Side-chain replacements in a nanobody against UPF0102 protein ENO80_12535

An arginine, next to a tryptophan on a strand, is the landmark of this site on the bacterial UPF0102 protein ENO80_12535. The site also takes in a loop and a hydrophobic helix face. Every structure and binding outcome here comes from a predictive model, and none is measured.

Target sequence: MDNRETARAGEQIAAQYLRQKGCTVLQRNWRCPYGEVDIIAQEGDTILFVEVKARHNVEYAMPREAVDERKQARLRQCAEVYLSLFCPDSPCRFDVVEVWWQSGKTYVRWLREAF

Starting nanobody: QVQLVESGGGLVQPGGRLRLSCAASGFTSDIGLMQWYRQSPGTERELVAAIFLSGDRKDYGDSVKGRFTISRDNAKTTVYLEMNSLKPEDTATYYCSAEGPVGQYWGRGTQVTVSS

Predicted complex (target, then binder):
């Protein structure tokens, strides 16, 4: 599975996982002038801006990797756009969902308030 | 049910002009943002221009700033891209998108070719 296929599969799995946990998925691969957000979801009153990290062929548990500061800034700008348009009074949160495959199994880790 | 229709693409010489249109229909609520993106074979889609339909804010990609102008009609369901001083590097398929709270909608695209 190449990197594009891995990313696409990981995003699909992350969206299903969030729905399973009670979130409403509002957007996937949402584009605005500042960049792209992998998933925008709602948990209760809170709007989630979610970065998905996917890795294939992990021999051990996937190491936790921080979202770099430049990507954090772009995601905050995208969030400002989305909120101003549709949800100006809603609280928001920036989450990471990690998806990896290990020994033929799929694993998901949801990091709330990752930054 | 939601539909975006781009028009106005074509073949033009370097230094020429084109006007693209994007008409949005089938929406049940106001569109908040409309955008133009473009894509050449083997590349990622890149931002060309965006217009926020409340407040009249506009944004442009660096490569088109000063040459292209985005605007809208009074009904706020059609946006235009005035393309001046066209260069061969502007050759691409131009896509319109429209943004509601759930879902991002895309047109089929219109081809712009700038060639001698």
């Amino acid at each position: 599975m190449d990197n594009r296929e891995t990313a696409r599969a990981g995003e699909q799995i992350a969206a299903q996982y969030l729905r399973q946990k009670g979130c409403t998925v509002l957007q996937r691969n949402w584009r605005c002038p500042y960049g792209e957000v992998d998933i925008i979801a709602q948990e209760g009153d809170t709007i989630l801006f979610v970065e998905v990290k996917a890795r294939h062929n992990v021999e051990y548990a996937m190491p936790r990797e921080a979202v770099d500061e430049r990507k954090q800034a772009r995601l905050r700008q995208c969030a400002e756009v989305y909120l101003s348009l549709f949800c100006p009074d809603s609280p928001c949160r920036f989450d990471v969902v990690e998806v990896w495959w290990q020994s033929g199994k799929t694993y998901v880790r949801w990091l709330r308030e990752a930054f | 049910q939601v539909q975006l229709v781009e028009s106005g693409g074509g073949l033009v010489q370097p230094g020429g002009r084109l006007r693209l249109s994007c008409a949005a229909s089938g929406f049940t609520s106001d569109i908040g943002l409309m955008q133009w993106y473009r894509q050449s074979p083997g590349t990622e889609r890149e931002l060309v221009a965006a217009i926020f339909l409340s407040g009249d804010r506009k944004d442009y990609g660096d490569s088109v700033k000063g040459r292209f102008t985005i605007s809208r009609d009074n009904a706020k369901t059609t946006v235009y891209l005035e393309m001046n001083s066209l260069k061969p590097e502007d050759t691409a398929t131009y896509y319109c998108s429209a943004e509601g709270p759930v879902g991002q909608y895309w047109g089929r695209g219109t081809q712009v070719t700038v060639s001698s």

Numbering runs sequentially along each chain and follows no antibody scheme. All replacements are in the binder and are made on the incumbent, the best design so far.

Problem. Is binding impaired by F52I?

Solution. Yes, predicted binding is severely impaired. In CDR2, F52 rests against V81 and L85 of the target helix, whereas the isoleucine design has no reliable pose. A short, beta-branched side chain may cover this patch poorly.

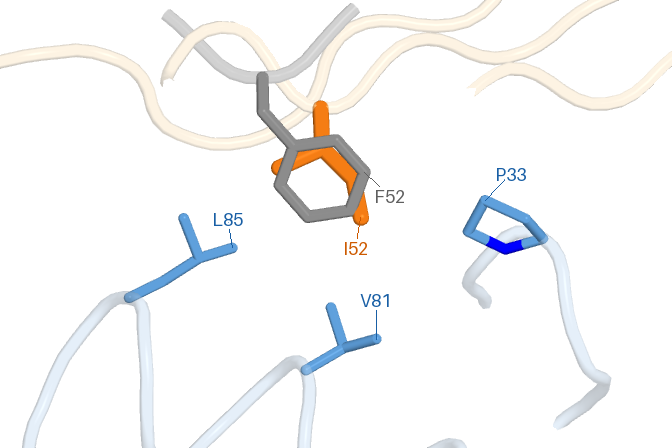
F52I beside target P33, V81 and L85, with the old side chain gray, the new one orange and target residues blue. Each close-up shows one of several predicted models, with close polar atoms joined by dashes; the text follows the consensus of the predictions, so the two can differ.

Problem. Would swapping the incumbent for G100T+V102R improve our hit?

Solution. No, a setback is predicted. In CDR3, position 100 keeps its backbone hydrogen bond to target Q27, but R102 only grazes target L26, where valine packs. Binder G103 also loses its bonds to target L26 and Q27. A charged side chain probably suits that leucine poorly, though neither replacement is tested alone.

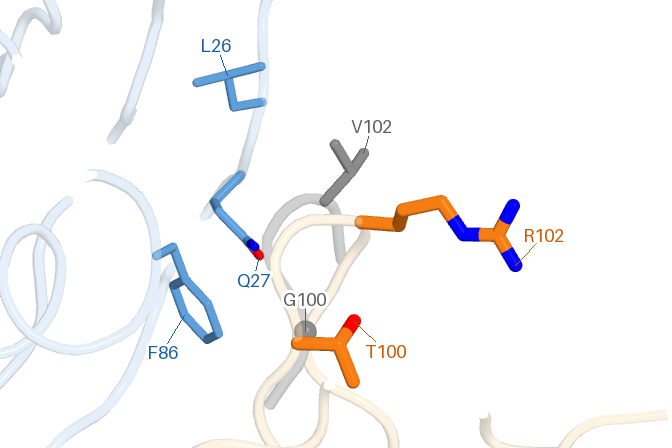
G100T+V102R beside target L26, Q27 and F86.

Problem. Might you tell me whether D59G makes this a weaker binder?

Solution. Yes, it is predicted to be far weaker. D59 in CDR2 lies against P33 of the target loop, and with glycine the binder cannot be placed confidently. Losing that contact or loosening the backbone could be responsible.

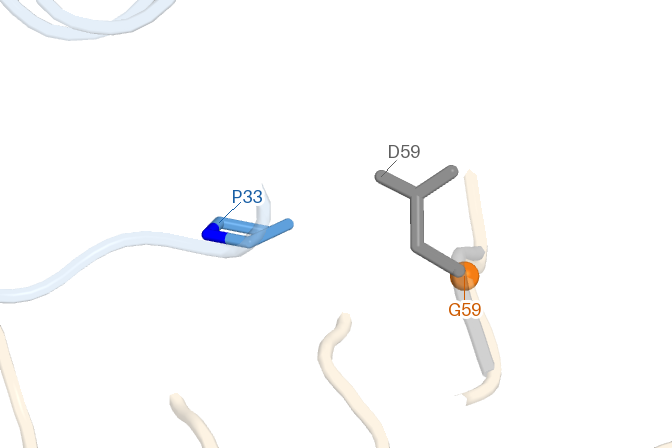
D59G, overlaid on the incumbent's pose, beside target P33.

Problem. Does G32W+F52Y impair binding?

Solution. Yes, modelled binding suffers greatly, and no dependable pose emerges. In the incumbent, G32 of CDR1 brushes target L85, while F52 covers target V81 and L85. An added indole might crowd the helix, or a hydroxyl might suit its nonpolar face poorly; the two effects cannot be separated.

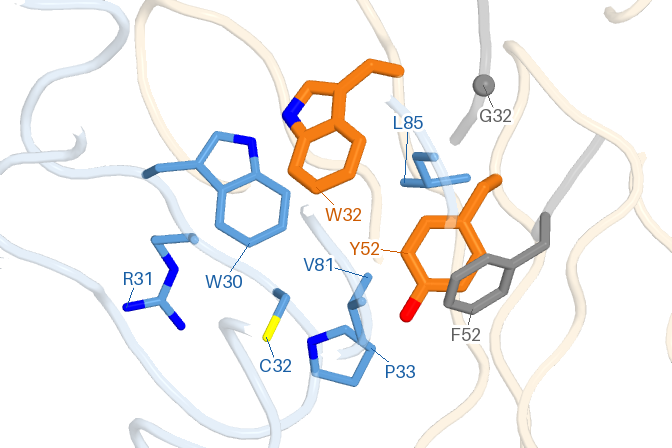
G32W+F52Y beside target W30, P33, V81 and L85.

Problem. Would trading the incumbent for G55S+G100V improve our hit?

Solution. Yes, an improvement is predicted, and this design becomes the incumbent. Position 55 in CDR2 has no lasting target contact before or after, and position 100 keeps its backbone bond to target Q27. The contacts do not explain the gain, and neither replacement can take sole credit.

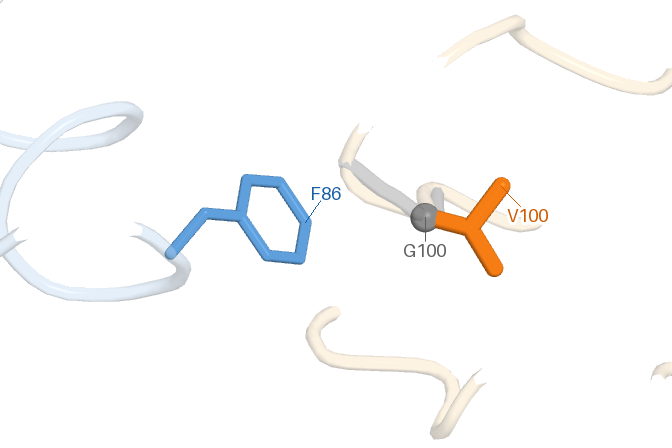
G100V beside target F86.

Problem. I wonder, does D30P+V102T make the binder weaker?

Solution. Yes, much weaker in the prediction. Position 30 in CDR1 makes no steady contact either way. T102 gives up valine's packing on target L26, and the backbone bond between binder G103 and that leucine disappears. As with arginine, a polar residue at 102 seems unhelpful, although the proline may contribute.

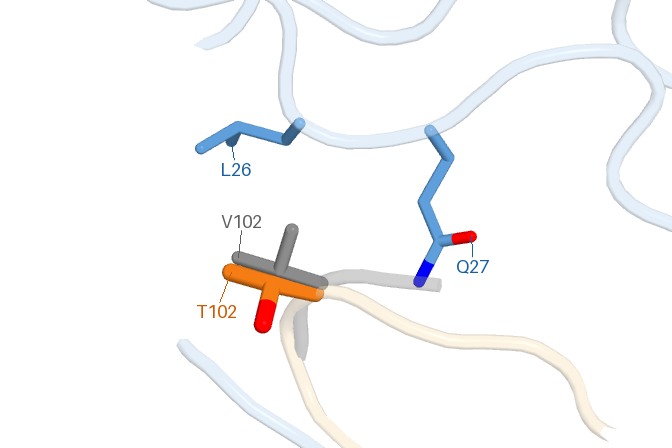
V102T beside target L26 and Q27.

Problem. Is binding impaired by G103W?

Solution. Yes, heavily, by the model's estimate. G103 in CDR3 hydrogen-bonds through its backbone to target Q27 and the backbone of target L26. With tryptophan there is no trustworthy pose, which suggests that so close an approach to the strand leaves little room for a side chain.

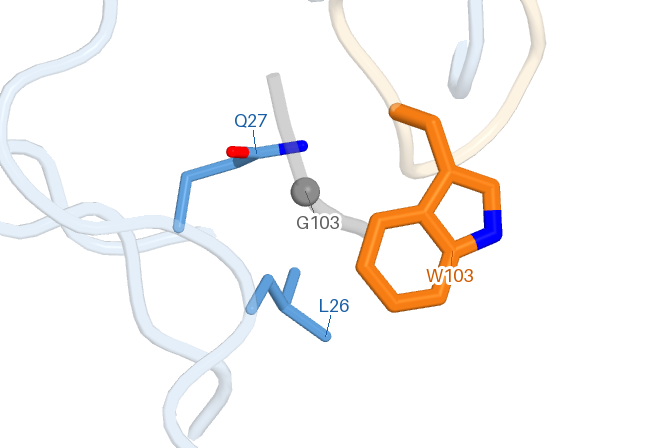
G103W beside target L26 and Q27.

Problem. Would the G103L design improve on the incumbent?

Solution. No, a large setback is expected. Where glycine bonds to target L26 and Q27, leucine also leaves the binder's placement uncertain. The difficulty apparently extends to side chains much smaller than tryptophan.

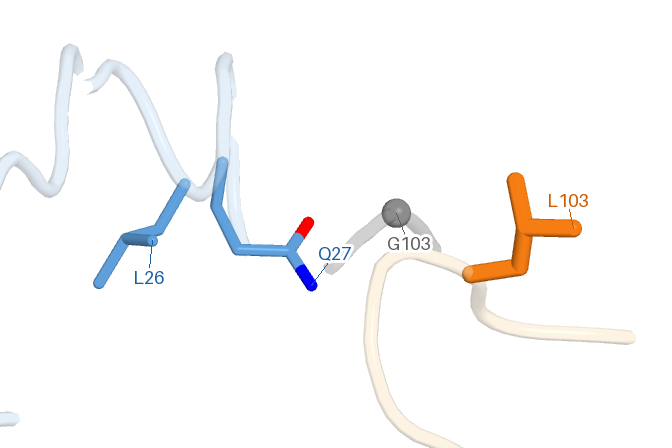
G103L beside target L26 and Q27.

Problem. Could you say whether L33V+P101R gives a weaker binder?

Solution. Yes, a far weaker one is predicted. V33 in CDR1 still meets target L85, and R101 in CDR3 retains proline's backbone bonds to target Q27 and Y82 and its packing on F86. Binder F52 and E99 even gain packing on target P33 and W30, respectively. These contacts leave the decline unexplained.

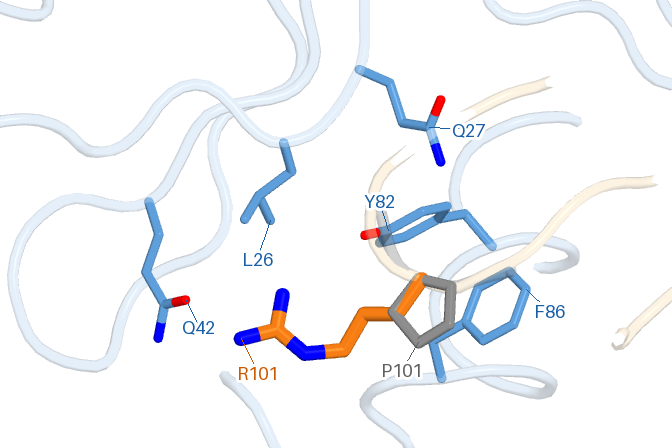
P101R beside target L26, Q27, Y82 and F86.

Problem. Is binding impaired by E99S?

Solution. Not at all; predicted binding is enhanced, and E99S joins G55S+G100V in the incumbent. Glutamate at this CDR3 position hydrogen-bonds to target W30. Serine keeps a bond to it and also settles against target F86. A small, uncharged side chain plausibly fits better between these aromatic residues.

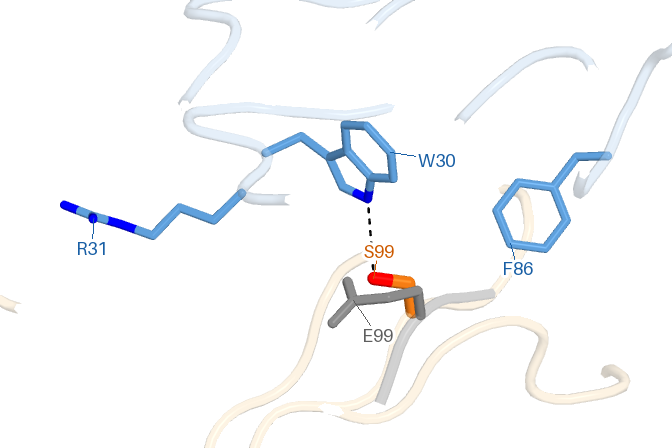
E99S beside target W30, R31 and F86.

Problem. Would adopting D30N+L33W improve our hit?

Solution. No, the model predicts a major setback and finds no convincing pose. In the incumbent, D30 only skims target F86, while L33 sits against target L85. Tryptophan may be too bulky beside the helix, but its effect is not isolated.

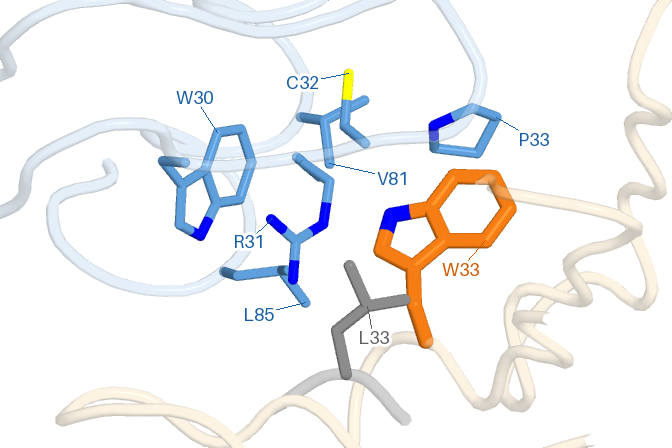
L33W beside target W30, C32, V81 and L85.

Problem. Might G103H+Q104I make this a weaker binder?

Solution. Yes, it is computed to be weaker. H103 loses both of glycine's bonds to the target strand, and binder V102 comes away from target L26. I104 in CDR3 keeps the backbone bond to target Q27 and the packing on W30 and R31, but its nonpolar side chain cannot reproduce glutamine's bond to the R31 backbone. Either replacement could account for the decline.

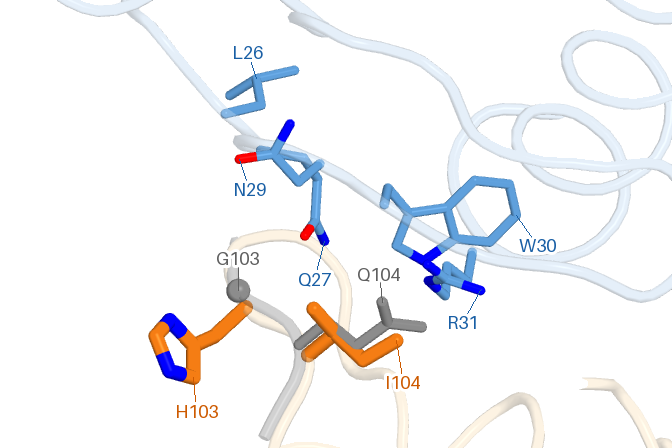
G103H+Q104I beside target L26, Q27, W30 and R31.

Problem. Does L33F+S99F impair binding?

Solution. Yes, predicted binding falls sharply. The incumbent's L33 contacts target L85, and its S99 engages target W30 and F86; with two phenylalanines, no pose is credible. The rings may overfill this region, and position 99 also gives up its hydroxyl.

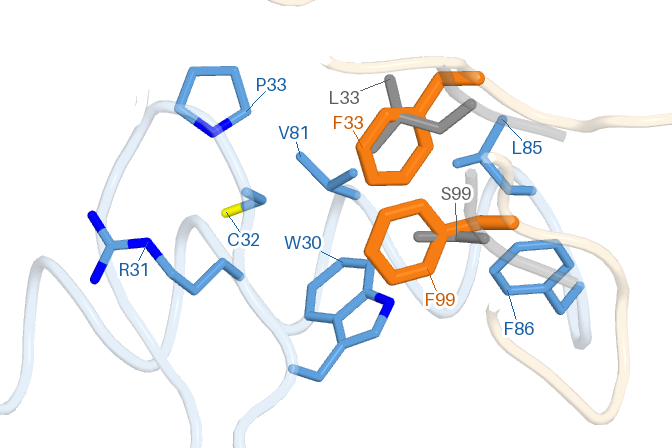
L33F+S99F beside target W30, V81, L85 and F86.

Problem. Would swapping the incumbent for P101N improve our hit?

Solution. No, it is predicted to be a lateral change, so proline stays. Asparagine preserves the backbone bonds to target Q27 and Y82 and the packing on F86, and adds another bond to Y82. The cost of stripping water from the amide may offset that bond.

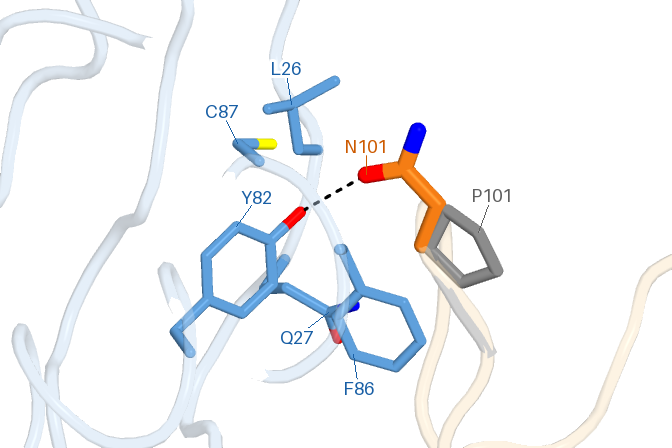
P101N beside target Q27, Y82 and F86.

Problem. Can you tell me whether V100I+V102M weakens the binder?

Solution. It is no weaker in the model, just equivalent, and is not carried forward. I100 keeps the backbone bond to target Q27, and M102 lies against target L26 as valine does. Both positions appear to accept somewhat larger hydrophobic residues.

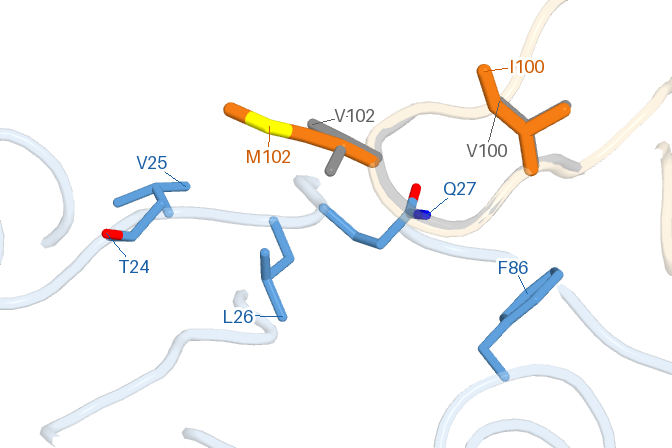
V100I+V102M beside target L26, Q27 and F86.

Problem. Is binding impaired by F52L+R57K?

Solution. No, predicted binding is preserved, and the incumbent stands. L52 holds target L85 but loses V81, and K57 in CDR2 merely brushes target Y34, to which arginine hydrogen-bonds. New packing of binder L33 on target W30 may compensate. The contrast with F52I suggests that shape matters at 52, beyond hydrophobicity.

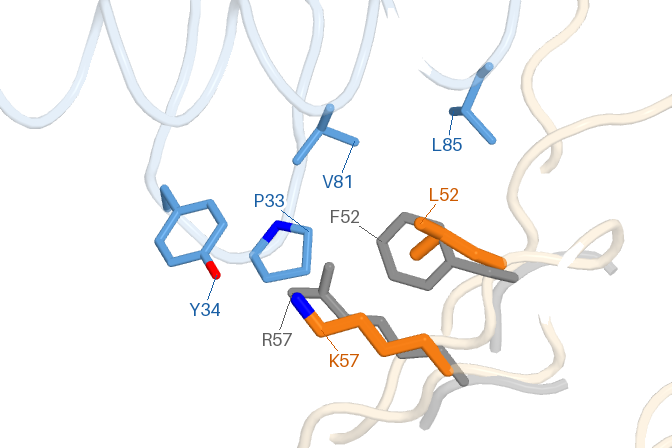
F52L+R57K beside target P33, Y34, V81 and L85.

Problem. Would switching to L33F+G103V improve our hit?

Solution. No, a severe setback is predicted. F33 keeps target L85 and adds W30, C32 and V81, while binder F52 gains target P33. However, V103 loses glycine's bonds to the strand, and binder S99, V102 and Q104 lose contacts with target F86, L26 and Q27, respectively. A ring can thus be accommodated at 33, but here CDR3 loosens. The other designs at 103 cast suspicion on valine without clearing phenylalanine.

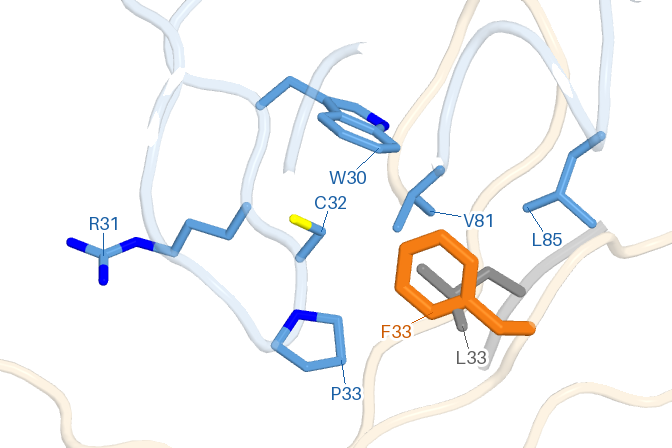
L33F beside target W30, C32, V81 and L85.

The best design overall is G55S+E99S+G100V, which has a confidently modelled interface and is predicted to bind far better than the start.

Its sequence: QVQLVESGGGLVQPGGRLRLSCAASGFTSDIGLMQWYRQSPGTERELVAAIFLSSDRKDYGDSVKGRFTISRDNAKTTVYLEMNSLKPEDTATYYCSASVPVGQYWGRGTQVTVSS

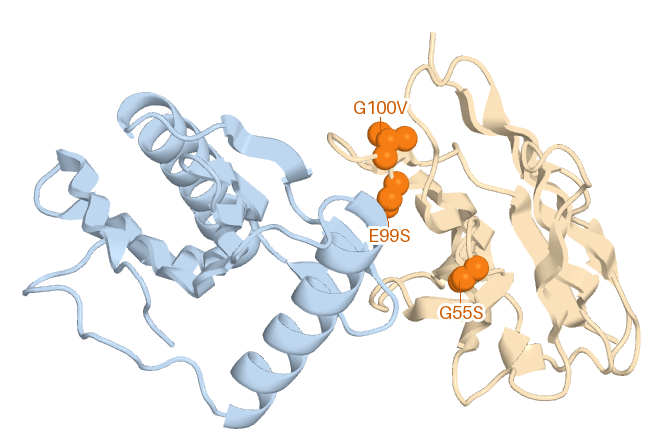
The whole final complex, with the target pale blue, the binder pale orange and the side chains of G55S+E99S+G100V as orange spheres.

The predictions favor a CDR3 whose backbone, from 100 to 104, hydrogen-bonds closely to the target strand at L26 and Q27. That calls for glycine at 103 and a hydrophobic residue, valine or methionine, at 102. Serine suits 99, between target W30 and F86. Valine at 100 is favored together with serine at 55, and isoleucine at 100 or asparagine at 101 is tolerated.

Against the target helix, the predictions favor leucine at binder position 33 and phenylalanine at 52, with leucine acceptable there alongside R57K. Binder D59 is best kept against target P33. Binder Q35, Y37, Q104 and W106 surround the landmark arginine, target R31, although only Q104 among them is ever varied.

The changes to avoid are side chains at 103, isoleucine at 52 and glycine at 59. On the less certain evidence of paired replacements, polar residues at 102 and aromatic ones at 33 are also disfavored. Extra contacts alone do not promise better predicted binding, especially when CDR3 loses its hold on the strand.